User: The target is a DUF1320 domain-containing protein, or possibly one domain of it. Its sequence is: MTYATLPMLVKRFGEQTLIQLTDRADPPAGEIDGSIVDQELGNTDAVINGYVGNRYRLPLNPLPDMVADLALSIAIYKLHVFAPDQKIKDDYERALKTLKDISDGVAKLDAAGVEPASSGANGVRFIDRERPLTPENLHGFI

My starting nanobody is: QVQLVESGGGLVQAEGSLRLSCLVSGDILNYYSAGWYRQAPGKQREFVARITKDGGTDYADSVRGRFTISKDNSKKTLYLQMGSLQPEDTAVYYCRLGATGDYWGQGTQVTVSS

This is the structural model for those sequences.
Amino acid sequence: MTYATLPMLVKRFGEQTLIQLTDRADPPAGEIDGSIVDQELGNTDAVINGYVGNRYRLPLNPLPDMVADLALSIAIYKLHVFAPDQKIKDDYERALKTLKDISDGVAKLDAAGVEPASSGANGVRFIDRERPLTPENLHGFI
Amino acid sequence: QVQLVESGGGLVQAEGSLRLSCLVSGDILNYYSAGWYRQAPGKQREFVARITKDGGTDYADSVRGRFTISKDNSKKTLYLQMGSLQPEDTAVYYCRLGATGDYWGQGTQVTVSS
Repeated sequence: MTYATLPMLVKRFGEQTLIQLTDRADPPAGEIDGSIVDQELGNTDAVINGYVGNRYRLPLNPLPDMVADLALSIAIYKLHVFAPDQKIKDDYERALKTLKDISDGVAKLDAAGVEPASSGANGVRFIDRERPLTPENLHGFI
Repeated sequence: QVQLVESGGGLVQAEGSLRLSCLVSGDILNYYSAGWYRQAPGKQREFVARITKDGGTDYADSVRGRFTISKDNSKKTLYLQMGSLQPEDTAVYYCRLGATGDYWGQGTQVTVSS
């Protein structure tokens, strides 16, 4: 299950826009190319997970509404093989900034019950002039 | 991940009827043309019926008048009503979503005994 879905993309951007962005058939099929959309939705999830995974357990549960909004902004931008209009570009850049702020701890995901990344790996903190600087989860697998 | 799940196949006597169903996950049925194809052993997969996004229908000559394609977007289901079945209709039947073949089901066996 991807964070955003085709129905969500259609509701926000319109079916005809998605046909224009994805229908590469010759002659044109007059339909949204589901394989292109599915690929970009998967790619979008990978981007989001790459940012939030150092602070939150994946998969996100419950899925915050803001994450779906971020996914929509990223996916529609990535579906363009040509220059998108300025609002789409701006929304994409804003989405990436939000994700970076989440990754850096400057912002939090806006959802009750979303589980943070395991804090047990970091151990008990001591006040003796040392503080944890970063999560330690990046050493291994998974 | 979109899944198409066919059901309703089985063994039926000649002149009998069957109704095939294809359940579509993901609430996307209304954005695509949809159709049924079939493949008999040792033969190429062949077109059976298609329904467009707007509800227009098209049939292979071999089934015209005997088969009816329909869909119910609220139930996320594509149907093939098959009547006057003959042994040559024996095949694995596949549902398909999309004009370019974006999504296919796993197939359901229809066997028509004489």

What is the site like?

Advisor: It combines helical residues, including Leu6, Pro7, Val10, Glu15 and Asp38, with a loop running through Gly30, Glu31, Ile32 and Asp33, so it offers both hydrophobic surface and acidic side chains. All structures and binding effects here are computed, not measured. Numbering is sequential along each chain and follows no antibody scheme.

User: I only have budget for nanobody mutants that improve binding. Does Thr100Asn/Asp102Pro/Tyr103Phe qualify?

Advisor: It doesn't; predicted binding falls sharply, with no reliable docking. In the starting CDR3, Asp102 and Tyr103 hydrogen-bond to the target's Gly34 backbone, and Tyr103 also to its Asp38, while Thr100 only grazes the target. Phenylalanine lacks the hydroxyl and proline constrains the loop, but neither can be singled out. The starting design remains the current lead.

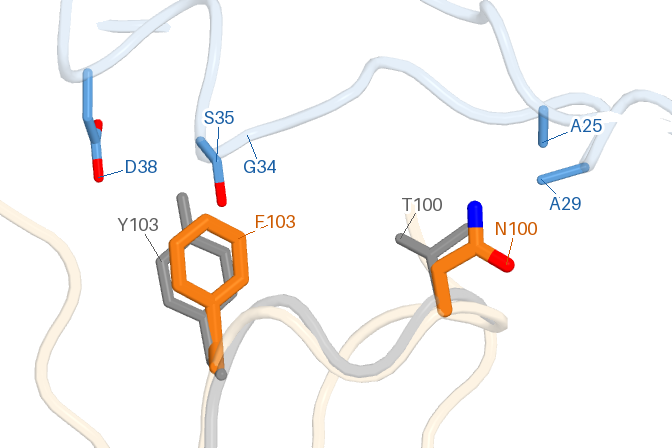
Tyr103Phe and Thr100Asn near target Ala25, Ala29, Gly34, Ser35 and Asp38, with old side chains gray, new ones orange and target residues blue. Only one of the repeated predictions is pictured each time, with dashes for its possible hydrogen bonds; the description keeps to bonds found in a majority of the models.

User: Is the Gly26Trp/Asp102Ile mutant a stronger binder?

Advisor: Yes, it is predicted to be stronger and becomes the current lead. In CDR1, Gly26 hardly reaches the target's Pro7, whereas tryptophan lies against Thr5, Leu6 and Pro7. Ile102 removes a negative charge beside the target's Asp33 and rests on Asp33 and Gly34. Added burial and reduced repulsion plausibly outweigh the hydrogen bonds to Gly34 lost by binder positions 102 and 103.

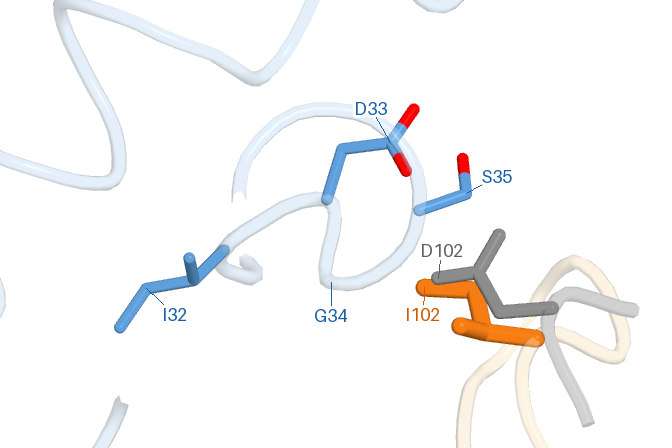
Asp102Ile beside target Ile32, Asp33, Gly34 and Ser35.

User: Any binding penalty from Tyr31Lys/Gly98Leu?

Advisor: Yes, a large predicted penalty, and no dependable pose. The lead's Tyr31 rests on the target's Val10 and Glu15, and its Gly98, in CDR3, skims Glu31. Lysine gives up the ring and leucine adds bulk; either could be responsible.

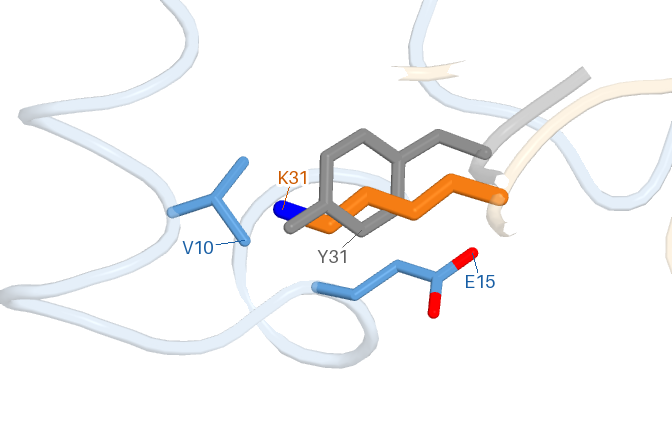
Tyr31Lys overlaid on the lead's pose, with target Val10 and Glu15.

User: Tag the Lys53Arg mutant with one of: better, worse, tie.

Advisor: Worse, by prediction. Lys53 in CDR2 forms a salt bridge with the target's Glu15 and a hydrogen bond to its Gly30 backbone. Arginine keeps both, so the contacts don't explain the drop.

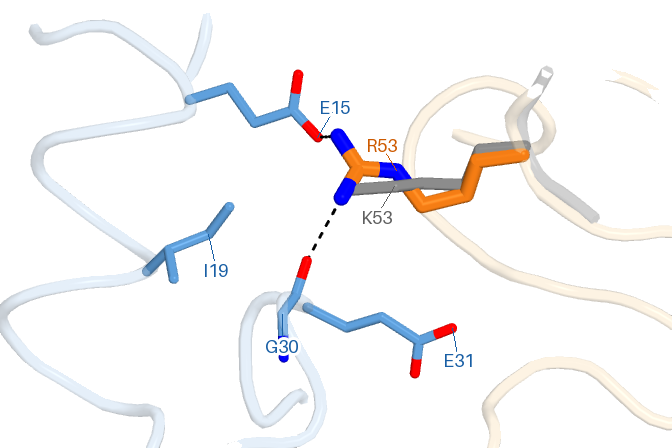
Lys53Arg with target Glu15, Ile19, Gly30 and Glu31.

User: Should I expect Trp26Leu/Tyr32Arg to leave binding intact, or change it?

Advisor: Expect a change, much for the worse, with no credible complex. The lead's Trp26 covers the target's Thr5, Leu6 and Pro7, while Tyr32, also in CDR1, contacts Leu6, Glu31 and Ile32 and hydrogen-bonds to the Ile32 backbone. Removing both rings probably strips too much hydrophobic contact.

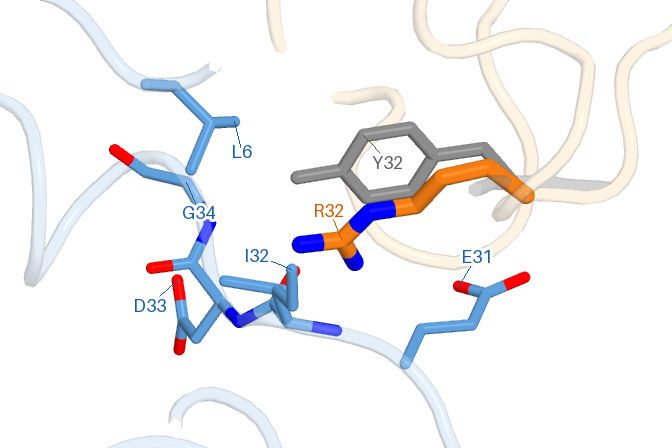
Tyr32Arg overlaid on the lead's pose, with target Leu6 and Glu31 through Gly34.

User: I'm worried Tyr31Phe/Gly98Arg might wreck binding. Should I be?

Advisor: Yes, binding is predicted to worsen greatly, and the placement becomes uncertain. Phenylalanine keeps the ring that meets the target's Val10, so I suspect the bulky arginine more, despite the opposite charge of the target's nearby Glu31. This pair can't establish that.

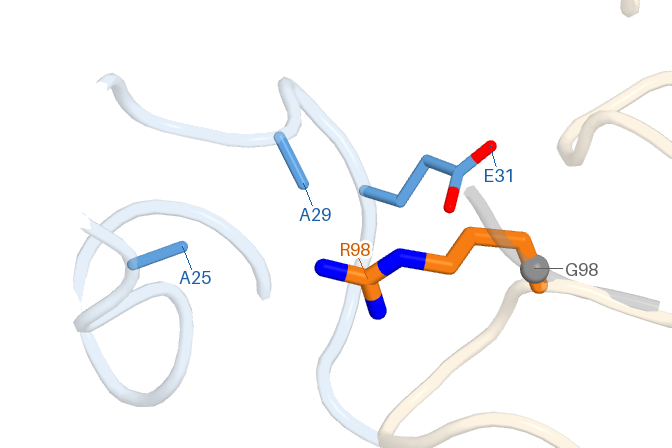
Gly98Arg overlaid on the lead's pose, with target Ala25, Ala29 and Glu31.

User: Does Gly98His qualify for my budget?

Advisor: It doesn't; computed binding drops steeply, without a trustworthy pose. The binder's Gly98 only brushes the target's Glu31, yet replacing it is enough. There may be no room for a side chain, or CDR3 may need a backbone shape that glycine permits.

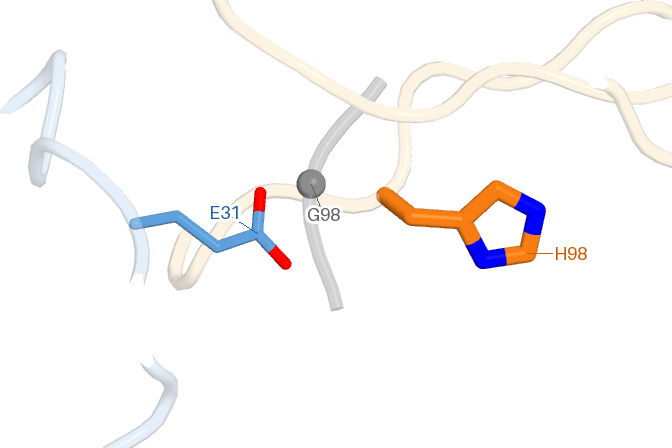
Gly98His beside target Glu31.

User: Is Trp26Tyr/Asp27Phe/Tyr32Arg a stronger binder?

Advisor: No, it is predicted to be far weaker and finds no convincing fit. It shrinks the ring over the target's Pro7, replaces an aspartate that scarcely meets that proline, and puts a charge near Leu6 and Ile32. Tyr32Arg is a recurring suspect, though never isolated.

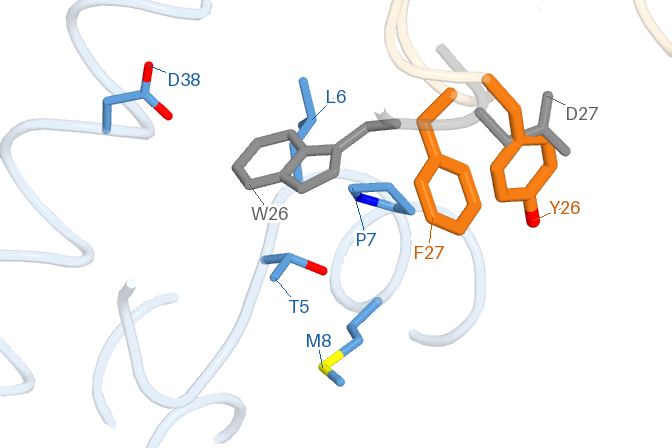
Trp26Tyr and Asp27Phe overlaid on the lead's pose, with target Thr5 through Met8 and Asp38.

User: Any penalty from Ser33Asn/Gly98Pro?

Advisor: Yes, a heavy one in the prediction, which leaves the docking unresolved. Ser33 in CDR1 hydrogen-bonds to the target's Glu31 through both backbone and side chain. Asparagine could upset that geometry, but losing the binder's Gly98 may suffice.

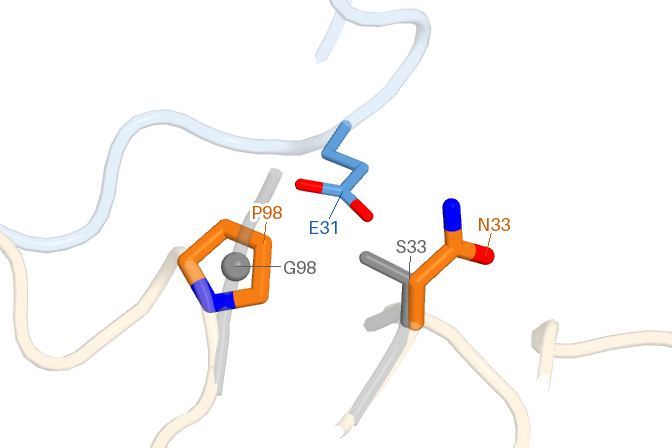
Gly98Pro and Ser33Asn overlaid on the lead's pose, with target Glu31.

User: Tag Gly98Ser: better, worse or tie.

Advisor: Far worse, as modelled, with no settled pose. Even a small polar side chain is poorly tolerated near the target's Glu31, which suggests a very tight space or a need for glycine's backbone freedom.

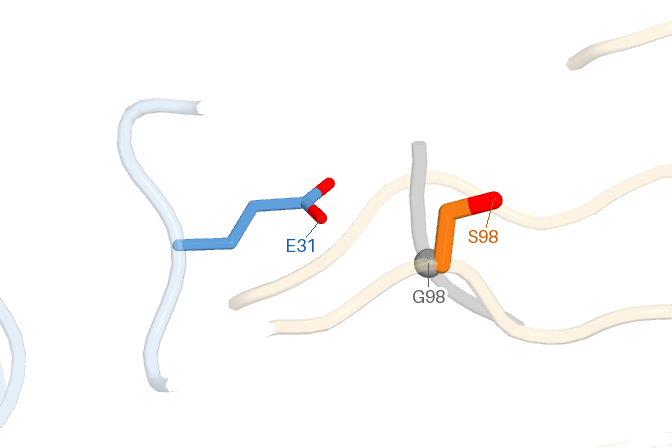
Gly98Ser overlaid on the lead's pose, with target Glu31.

User: Should I expect Tyr31Gly/Ser33Arg to leave binding intact?

Advisor: No, expect it to become much worse, with no reliable complex. Glycine removes the ring lying on the target's Val10 and Glu15, and arginine puts a long side chain where serine bonds to the target's Glu31. Their effects can't be separated.

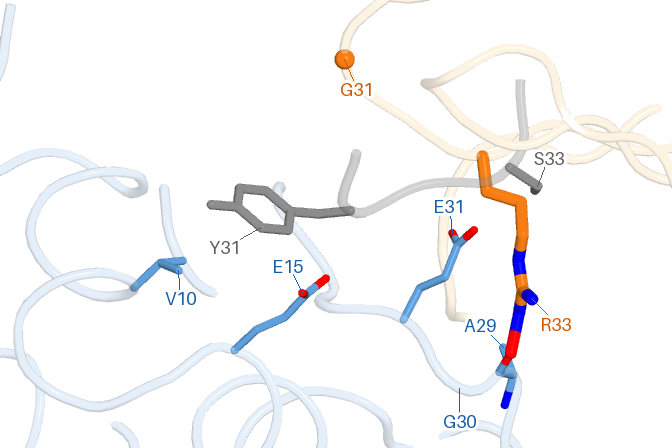
Ser33Arg and Tyr31Gly with target Val10, Glu15, Ala29, Gly30 and Glu31.

User: Should I worry about Tyr31Gln?

Advisor: Yes, predicted binding worsens drastically and the pose becomes doubtful. This substitution stands alone, so the binder's Tyr31 matters in itself. Flexible, polar glutamine presumably can't replace a flat ring against the target's Val10 and Glu15.

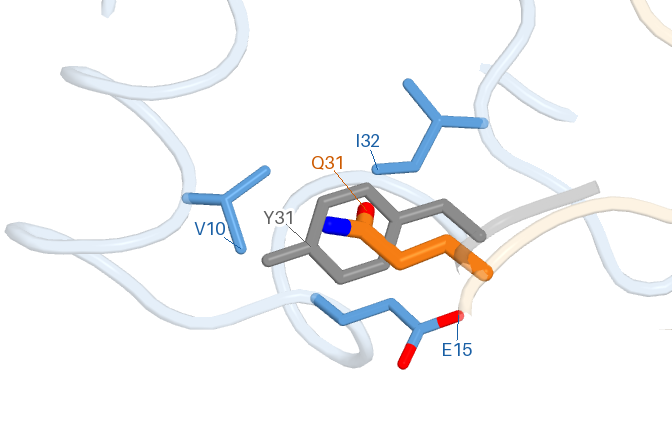
Tyr31Gln overlaid on the lead's pose, with target Val10, Glu15 and Ile32.

User: Does Ile28Leu earn a place in my budget?

Advisor: It doesn't; predicted binding goes down. Ile28 in CDR1 sits against the target's Leu6 and Pro7, but leucine only grazes Leu6, and the binder's Trp26 loses its Leu6 contact too. The two side chains are the same size, so the branching position seems to matter.

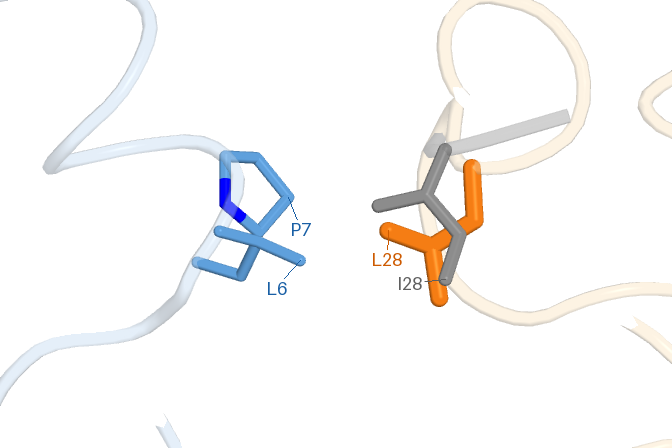
Ile28Leu with target Leu6 and Pro7.

User: Is Asp27Leu/Tyr32Arg/Lys53His stronger?

Advisor: No, it is computed to be much weaker, with no dependable docking. The binder's Asp27 makes little contact, but Tyr32Arg again removes a ring from the target's Leu6 and Ile32. Mostly neutral histidine is also unlikely to keep lysine's salt bridge to Glu15.

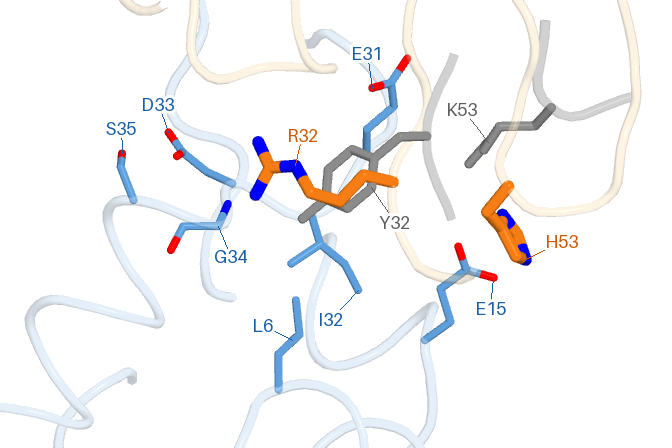
Tyr32Arg and Lys53His with target Leu6, Glu15 and Glu31 through Ser35.

User: Any penalty from Tyr32Phe/Gly98Ser?

Advisor: Yes, a severe predicted penalty, and no credible pose. Phenylalanine drops the hydroxyl that bonds to the target's Ile32 backbone, but Gly98Ser alone already has this effect, so the pair says little about binder position 32.

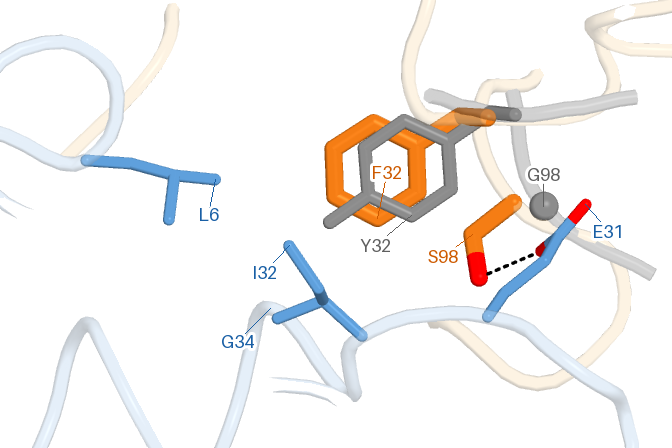
Tyr32Phe and Gly98Ser with target Leu6, Glu31, Ile32 and Gly34.

User: Tag Tyr32Phe alone: better, worse or tie.

Advisor: Far better, by prediction, and it becomes the current lead. Phe32 stays against the target's Leu6 and Ile32, giving up the hydrogen bond and the Glu31 contact. The binder's Lys53 and Ala99 gain packing on Glu31, while Trp26 loses Leu6 and Ile102 loses Asp33. Perhaps the hydroxyl costs more to bury than its bond repays, though the contacts alone don't account for so large a gain.

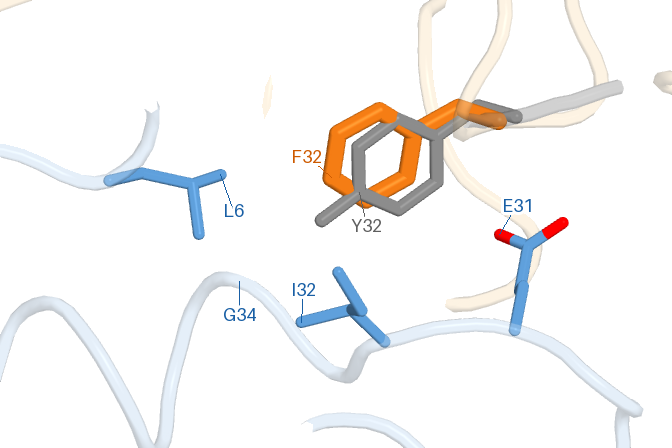
Tyr32Phe with target Leu6, Glu31, Ile32 and Gly34.

User: Should I expect Asn30Glu/Ile102Tyr/Tyr103Arg to leave binding intact, or change it?

Advisor: Expect a change for the better, making this the current lead. Ile102 by now rests only on the target's Ser35, whereas tyrosine spans Leu6, Gly34, Ser35 and Asp38 and hydrogen-bonds to Asp38. Arg103 trades tyrosine's Gly34 packing and Asp38 hydrogen bond for a salt bridge to Asp38. The binder's Trp26 regains Leu6, and Ala99 loses its Glu31 packing. Position 30 in CDR1 has no lasting contact either way, so the CDR3 pair is the likelier cause, though no substitution is isolated.

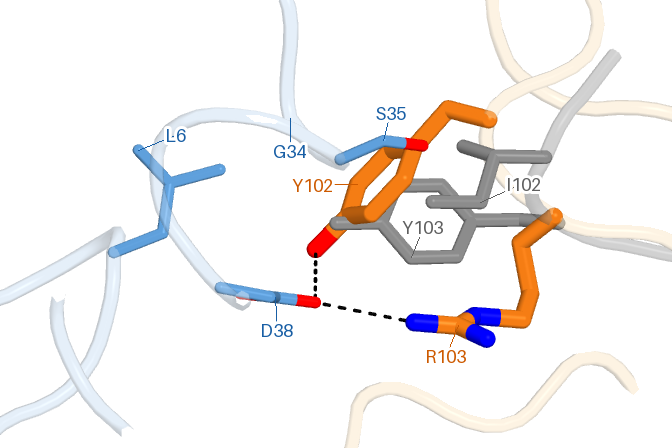
Ile102Tyr and Tyr103Arg with target Leu6, Gly34, Ser35 and Asp38.

User: Which design is best overall?

Advisor: That one, which carries Gly26Trp/Asn30Glu/Tyr32Phe/Asp102Tyr/Tyr103Arg relative to the start. It is predicted to bind far better than the starting nanobody, with a confidently modelled interface.

Its sequence is: QVQLVESGGGLVQAEGSLRLSCLVSWDILEYFSAGWYRQAPGKQREFVARITKDGGTDYADSVRGRFTISKDNSKKTLYLQMGSLQPEDTAVYYCRLGATGYRWGQGTQVTVSS

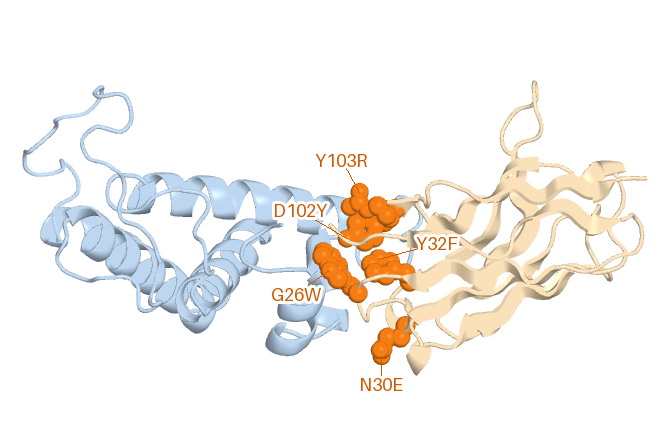
The final complex, with the target pale blue, the binder pale orange and side chains that differ from the start as orange spheres.

User: So what does this target want from a binder?

Advisor: The predictions favor hydrophobic cover over the target's Leu6, Pro7, Val10 and Ile32, supplied by the binder's Trp26, branched Ile28, Tyr31 and hydroxyl-free Phe32. They favor polar partners for the target's acids: Lys53 for Glu15, Ser33 and the Ala99 backbone for Glu31, and Tyr102 with Arg103 for Asp38.

They disfavor replacing the binder's Gly98, losing the ring at 31, and even the conservative swaps Ile28Leu and Lys53Arg. Arginine at 32 and an acid at 102 also look worth avoiding, though that evidence comes only from combined substitutions.